The target is a pentatricopeptide repeat-containing protein from Triticeae.

Target sequence: MERTVYLETSKKEEQKPDNWGNPRKINSGLAQDVFLTNSIIDMYSKYGLIDEVRLVFDRAEERDEASWNLLLSAYVRMGWPEVAVHVLVWMHRSGVKLDSFALGGILKACSELQGSEDVRRMLHGCVVKVGLDLDMFVGSAMVDMYAKNGGLEEAIKVFDCIPNQNAVVYGAMIAGFARLGNDPCPEAL

Starting minibinder: MEELKKRHKELMERLMELYPEFHRIFRNPKSTSEDKYEIEQKLYSVYDQLDEVEEQMREVERQ

Predicted structure:
């Protein structure tokens, strides 16, 4: 199945081989380029070479979901989750499917940012647009993000929508209430 | 629909120009908070225009 999908994707080549054609030349060129590109991005990211990460990503002829997730992770690792959120918007608008682990990682990074309410709102909108707002992993990360940033009302709304609340989600809510308890706050707690 | 698709493509190409600039501004240690704000506002402007075009495309598809 995966090989069949790759063959169909690589049909964009201009040459028209006969029925027996050389599928290794056609398919391995496309698939190998993406796999190699991803390995190079991952290597540069681990060494903190963000300019090289970006250059390889931008110059790649083909990119898959892993390519995008590696770029997002590189920006998060650099401590630039703001950039990662904008790349997430770019990824979504390019028709690439977002996954719950990429969103969770960015949500966690954004929970620690000071004065980044616009970025957090945009990230929340992306979660809703891709239909992952009811995913338990993404939902718990969103609860934590809001609870850490004084958005307890929003955290409660997200919490109530999660189908199977677990210890992680409850822990995030408890920590959020504890933070408000340290401030002189009305009975809203 | 064809005009909306052309506009959408133009806006996406604009993003492709802005994202490398955004990266370079964050990479440059001399960049100020104002520099970062300015490039983000350019991105937000393109996002708003894309949202509008995408909504118009959805309206056409409902017809």
């Amino acid at each position: 199945m995966e090989r069949t999908v790759y063959l169909e994707t690589s049909k964009k080549e201009e040459q028209k081989p006969d029925n027996w054609g050389n599928p290794r030349k056609i398919n391995s060129g496309l698939a190998q380029d993406v796999f190699l590109t991803n390995s190079i991005i991952d290597m540069y990211s681990k060494y903190g070479l963000i300019d090289e990460v970006r250059l390889v990503f931008d110059r790649a002829e083909e990119r898959d979901e892993a390519s995008w997730n590696l770029l997002l992770s590189a920006y998060v690792r650099m401590g630039w989750p703001e950039v990662a959120v904008h790349v997430l918007v770019w990824m979504h608008r390019s028709g690439v499917k977002l996954d719950s682990f990429a969103l969770g990682g960015i949500l966690k990074a954004c929970s620690e940012l000071q004065g980044s309410e616009d970025v957090r709102r945009m990230l929340h909108g992306c979660v809703v647009k891709v239909g992952l707002d009811l995913d338990m992993f993404v939902g718990s990360a969103m609860v934590d993000m809001y609870a850490k940033n004084g958005g307890l009302e929003e955290a409660i709304k997200v919490f109530d929508c999660i189908p199977n609340q677990n210890a992680v989600v409850y822990g995030a809510m408890i920590a959020g209430f504890a933070r408000l308890g340290n401030d002189p706050c009305p009975e809203a707690l | 629909m064809e005009e909306l698709k052309k506009r959408h493509k133009e806006l996406m190409e604009r993003l492709m120009e802005l994202y490398p600039e955004f990266h370079r501004i964050f990479r440059n240690p001399k960049s100020t908070s104002e520099d970062k704000y300015e490039i983000e506002q350019k991105l937000y402007s393109v996002y708003d225009q894309l949202d509008e075009v995408e909504e118009q495309m959805r309206e056409v598809e409902r017809q």

Nothing here rests on a binding measurement; the structures and the outcomes are all predictions.

The first mutant, R27H in the binder's first helix, is predicted to bind more weakly than the starting design. Arg27 lies against the target's Trp80 and forms a salt bridge with its Asp51. With histidine there, the binder cannot be placed reliably, so it is unclear whether losing arginine or introducing the shorter ring does the harm. The starting design remains the incumbent.

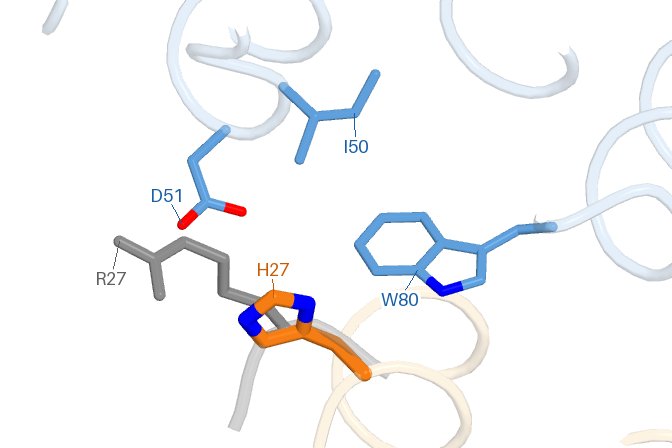
R27H beside target Ile50, Asp51 and Trp80, with the old side chain in gray, the new one in orange and target residues in blue. Only one of the repeated predictions is pictured each time, with dashes for its possible hydrogen bonds; the text follows the consensus of the predictions, so the two can differ.

With F26Y, one position earlier, predicted affinity is higher, and this mutant becomes the incumbent. Tyrosine meets the same target residues as phenylalanine: Trp80, Glu82 and Val83. A ring with a polar tip may suit a patch that mixes hydrophobic and acidic groups, but no new hydrogen bond appears to account for the gain.

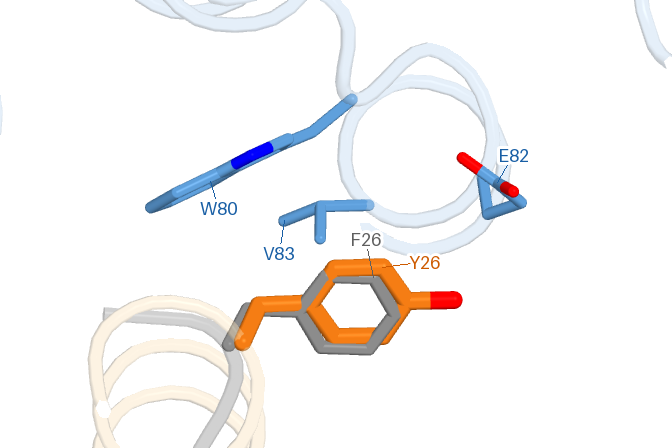
F26Y with target Trp80, Glu82 and Val83.

In the second helix, E40S lowers predicted affinity and is dropped. The binder's Glu40 hydrogen-bonds to the target's His86, whereas serine only grazes that residue. Serine can form hydrogen bonds too, but it is probably too short to make this one.

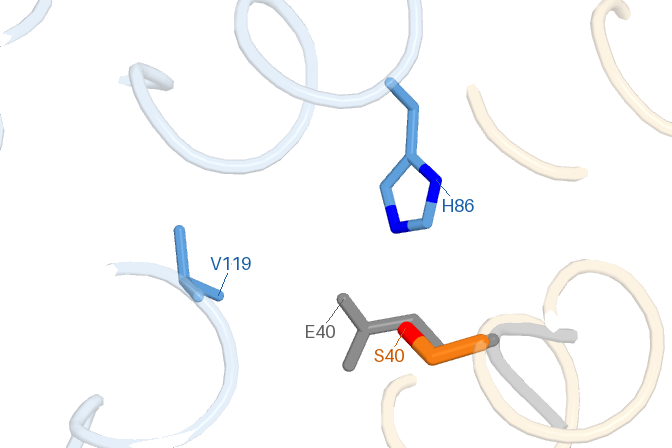
E40S with target His86 and Val119.

H23M, back in the first helix, is predicted to bind far more weakly than the incumbent. The binder's His23 nestles among target Ile50, Arg54 and Tyr75 and hydrogen-bonds to Asp51 and Tyr75. The mutant has no dependable binding mode and is discarded. Methionine offers similar bulk, so the likely loss is the flat ring and its nitrogens, which hold polar partners in a defined geometry.

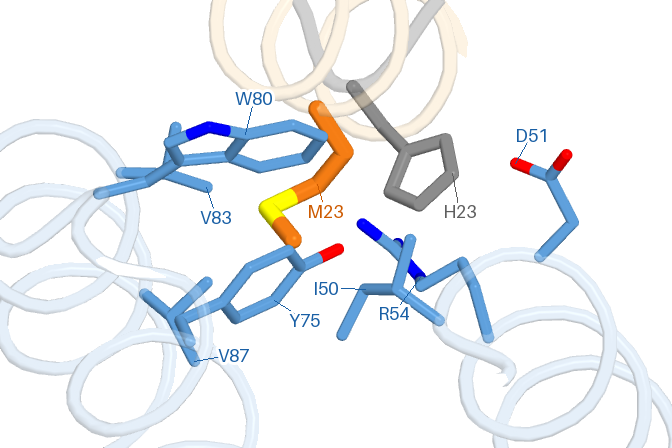
H23M laid onto the earlier design's pose, among target residues including Ile50, Asp51, Arg54 and Tyr75.

Y19F, a turn earlier in that helix, leaves predicted affinity about the same. Tyr19 rests on target His86 and Trp90 and hydrogen-bonds to the backbone of His86. Phenylalanine gives up the bond, keeps the ring contacts and also reaches target Val87. Either the hydroxyl adds little or the extra packing makes up for it. The incumbent keeps its tyrosine.

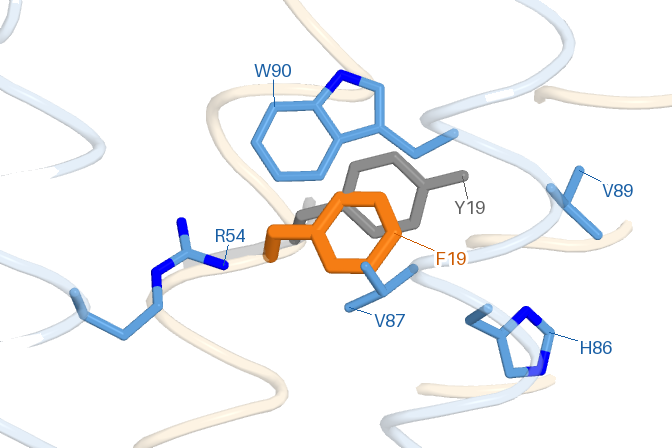
Y19F with target residues including His86, Val87 and Trp90.

Predicted affinity is lower for L50S, in the second helix, so Leu50 stays. The leucine leans against the target's Arg93, a residue with a long hydrocarbon stem beneath its charged tip. Small, polar serine would plausibly cover that surface poorly, although the mutant's placement is too uncertain to show its contacts.

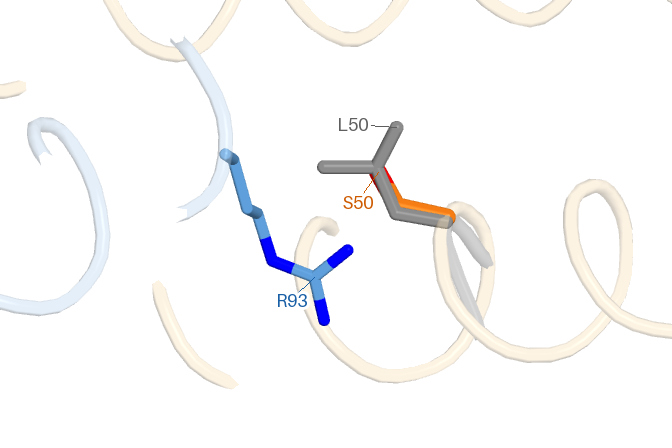
L50S superimposed on the earlier design's pose, next to target Arg93.

The mutant Y47F, also in the second helix, is predicted to bind much more weakly and is set aside. Tyr47 fits against target His86, Val89 and Met122 and makes a hydrogen bond to His86; with phenylalanine, no convincing complex emerges. Since only the hydroxyl is removed, that bond looks important. The same small change is tolerated at binder position 19, so a hydroxyl's worth depends on its surroundings.

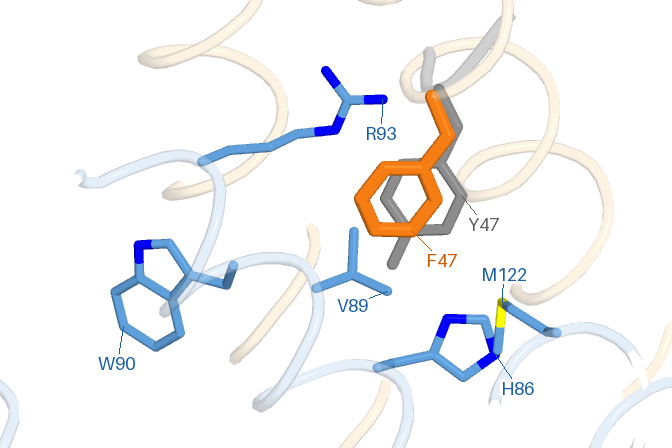
Y47F laid onto the earlier design's pose, with target residues including His86, Val89 and Met122.

L50E gives a lower predicted affinity than the incumbent's and is not kept. Like leucine, glutamate lies along the target's Arg93, and it even adds a salt bridge, so the contacts alone do not explain the loss. The binder's Asp51 and Glu54 already pair with that arginine, and another carboxylate may crowd them with like charge. Together with the serine result, this suggests that position 50 prefers a hydrophobic side chain.

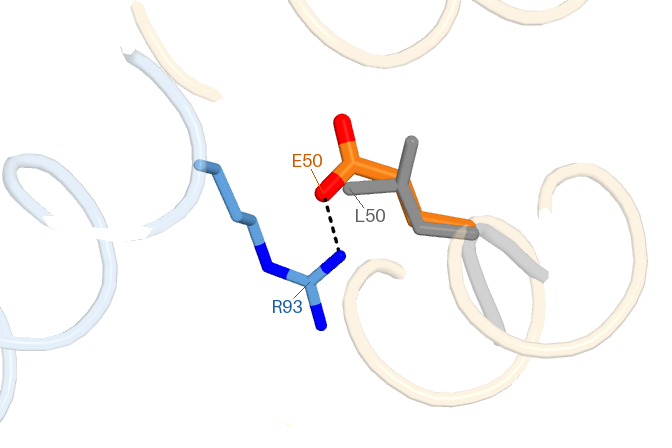
L50E beside target Arg93.

F22I, in the first helix, is predicted to bind more tightly and joins Tyr26 in a new incumbent. Both phenylalanine and isoleucine contact target Val83 and His86. The smaller, branched side chain may fit between the helices more comfortably while staying hydrophobic, but the unchanged partners leave the cause open.

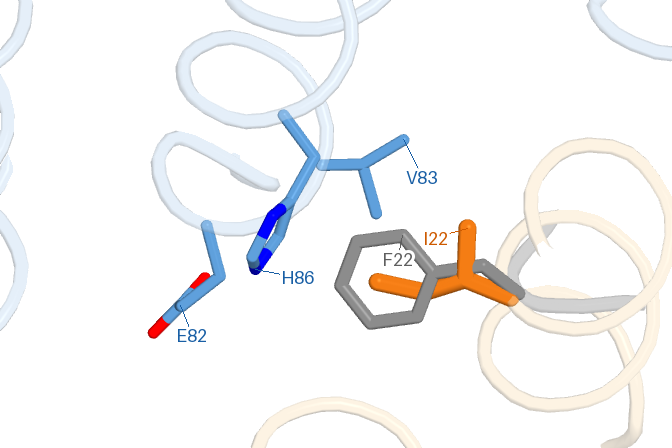
F22I with target Glu82, Val83 and His86.

With Y19A, predicted affinity is far lower, and the incumbent stands. In that design Tyr19 lies across target His86 and Trp90, its hydrogen bond now going to the backbone of Trp90. Alanine removes the whole ring, and the binder no longer finds a well-defined position. Since phenylalanine is tolerated here, the ring's packing seems to matter much more than the hydroxyl.

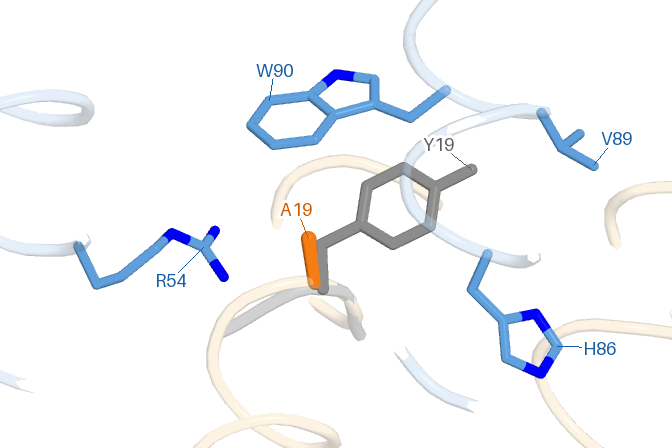
Y19A with target Arg54, His86, Val89 and Trp90.

Y47R is predicted to bind far more weakly, and Tyr47 is retained. The tyrosine's contacts with target His86, Val89 and Met122 give way to a complex too uncertain to interpret. Arginine can donate hydrogen bonds, but it is flexible and charged, probably a poor match for valine and methionine. Taken with Y47F, this suggests that the site needs the ring and the hydroxyl together.

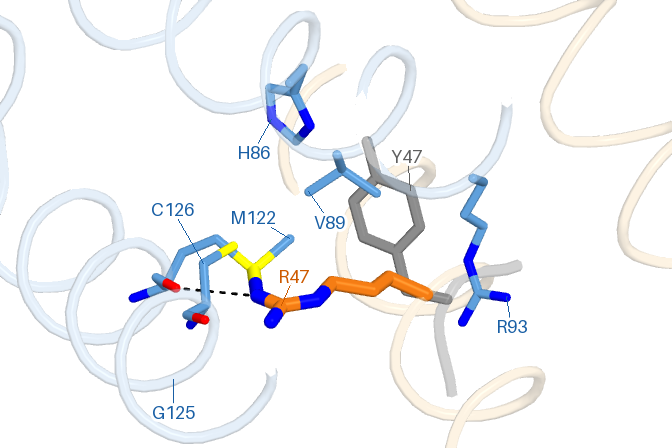
Y47R among target residues including His86, Val89, Arg93 and Met122.

A turn earlier in the second helix, Y44M raises predicted affinity and is carried forward. Tyr44 touches target His86 and Met122; methionine keeps those neighbours and extends to Asp118. The added contact may help, or a flexible chain may simply be easier to accommodate here than a rigid aromatic ring.

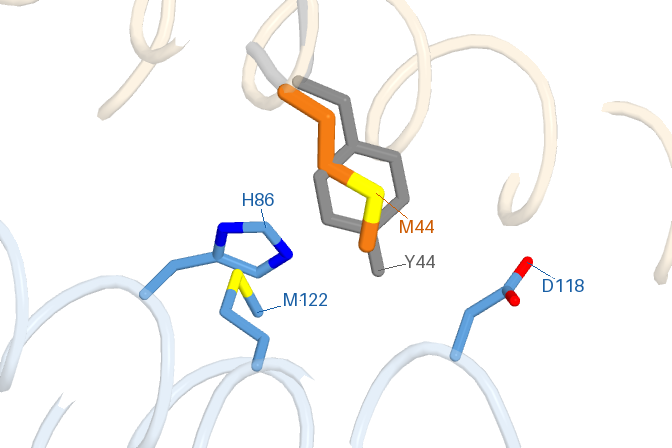
Y44M with target His86, Asp118 and Met122.

For P20D, in the first helix, predicted affinity is higher, making this mutant the incumbent. Pro20 scarcely reaches the target's Arg54, while aspartate forms a salt bridge with it, despite coming close to the like-charged target Asp58. The binder's Tyr19 also regains its hydrogen bond to the backbone of target Trp90. The charge pair is a likely contributor, and replacing proline, which lacks a backbone NH, may also make the helix more regular.

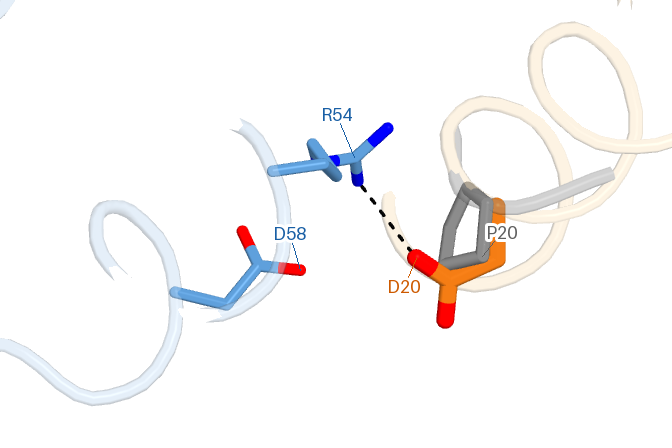
P20D with target Arg54 and Asp58.

E54Q, further along the second helix, is predicted to bind much more weakly and is rejected. Glu54 forms a salt bridge with the target's Arg93, but glutamine holds no lasting contact with the target. The binder shifts, and its Asp51 loses a salt bridge to target Lys129. Because the two side chains are nearly the same size, the negative charge appears to be what anchors this end of the interface.

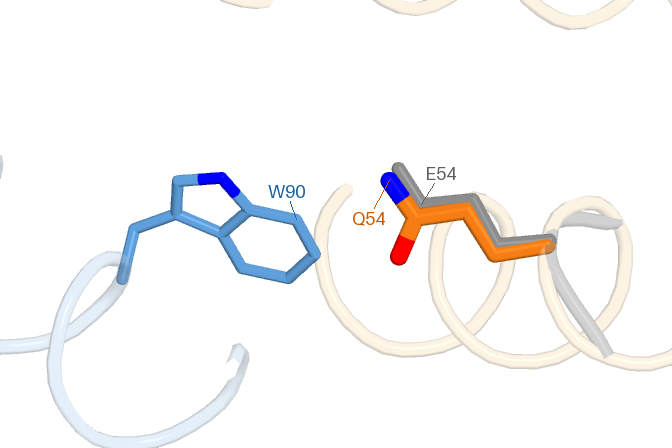
E54Q with the old binder laid onto the new pose, near target Trp90.

The substitution E40L yields lower predicted affinity, so Glu40 stays. Leucine makes contact with target Glu82 and His86 but cannot reproduce glutamate's hydrogen bond to His86, and the binder's Ile22 loses touch with that histidine as well. Serine and leucine both give up the bond and both fare worse, which points to a need for a polar group with enough reach.

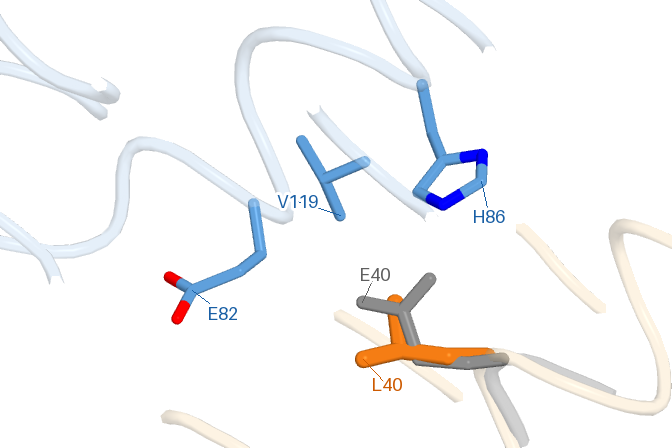
E40L with target Glu82, His86 and Val119.

R24N, in the first helix, makes no appreciable difference to predicted affinity and is not adopted. Neither arginine nor asparagine engages the target consistently, which is presumably why both length and charge can change with so little effect.

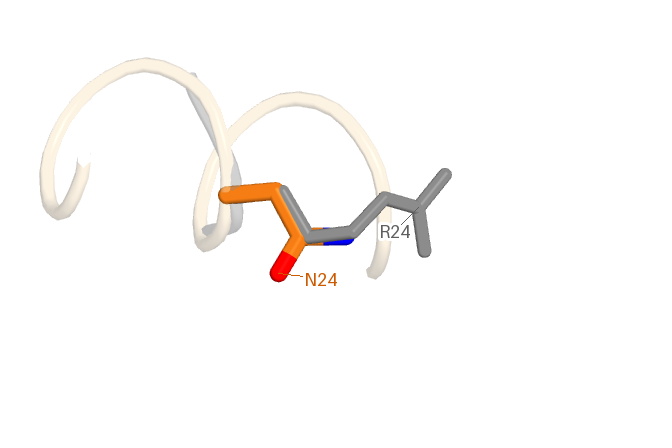
R24N, with no target residue close enough to be drawn.

R27A is predicted to bind about as tightly as the incumbent, which keeps Arg27. The arginine's salt bridge to target Asp51 disappears, and alanine only brushes Asp51 and Trp80. That bridge therefore seems dispensable, at least in this design. The earlier loss with R27H may reflect a poor fit of histidine itself, though the two substitutions are made in different backgrounds.

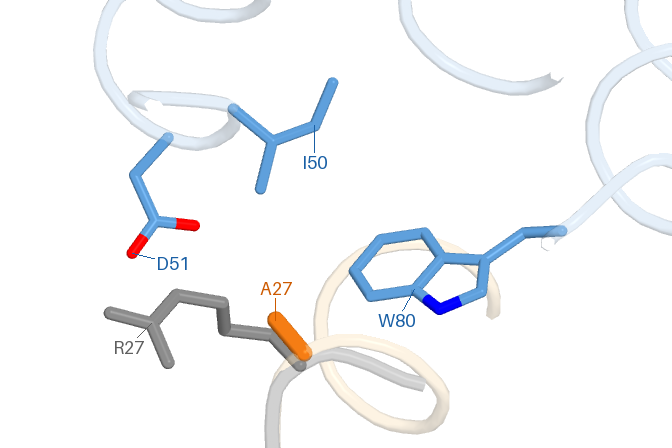
R27A with target Ile50, Asp51 and Trp80.

With M44K, predicted affinity is essentially unchanged, and Met44 remains. In the incumbent the methionine rests only against target Asp118, and lysine makes no persistent contact at all. This suggests that the gain from Y44M owes more to removing the tyrosine than to any particular contact made by methionine.

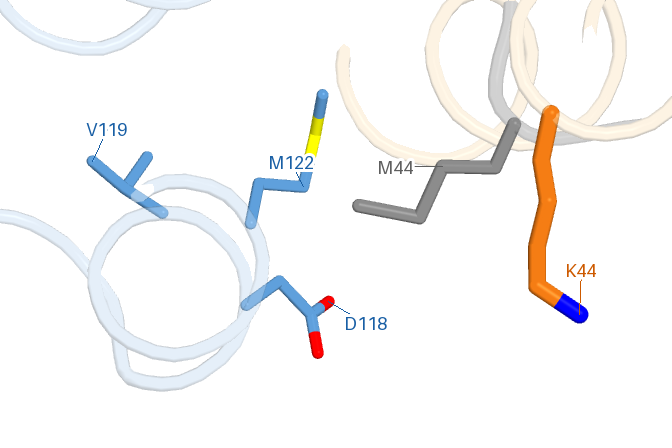
M44K with target Asp118, Val119 and Met122.

The best design overall carries P20D+F22I+F26Y+Y44M. It is predicted to bind far more tightly than the starting design, and its interface is modelled with confidence.

Final sequence: MEELKKRHKELMERLMELYDEIHRIYRNPKSTSEDKYEIEQKLMSVYDQLDEVEEQMREVERQ

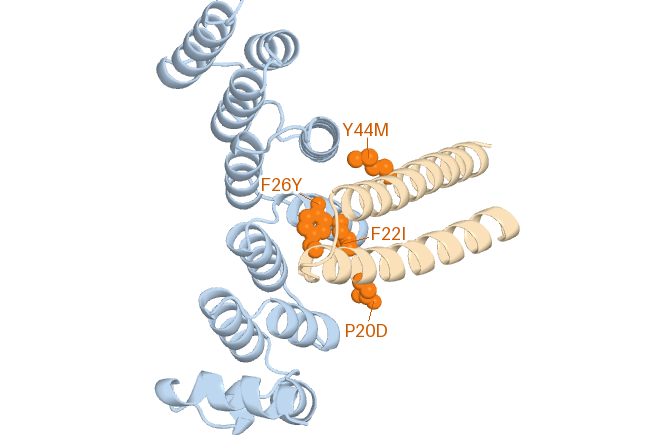
The whole final complex, with the target in pale blue, the binder in pale orange and the side chains that differ from the start as orange spheres.

For this target, the predictions favor a binder whose two helices close around the target's His86, with polar anchors on either side. At the centre, binder position 47 is best as tyrosine, its ring against target Val89 and Met122 and its hydroxyl bonded to His86. Position 19 appears to need an aromatic ring over target His86 and Trp90, with tyrosine and phenylalanine serving about equally, and position 40 favors a glutamate that hydrogen-bonds to the same histidine.

On one side, the predictions favor binder His23, bonded to target Asp51 and Tyr75, and aspartate over proline at position 20, facing target Arg54. Isoleucine at 22 and tyrosine at 26 each do better than phenylalanine beside target Val83. On the other side, they favor a negative charge at binder position 54 and a hydrophobic leucine at 50, both against target Arg93. The binder's Asp51 pairs with target Arg93 and Lys129, though no mutant tests it. Position 44 seems to prefer a flexible chain to tyrosine, while 24 tolerates asparagine and 27 tolerates alanine.

The largest predicted losses, and so the changes most worth avoiding, come from putting methionine at 23, removing the ring at 19, replacing Tyr47 even with phenylalanine, and neutralizing Glu54. Histidine at 27, serine or leucine at 40, and serine or glutamate at 50 also lower predicted affinity, the last despite adding a salt bridge.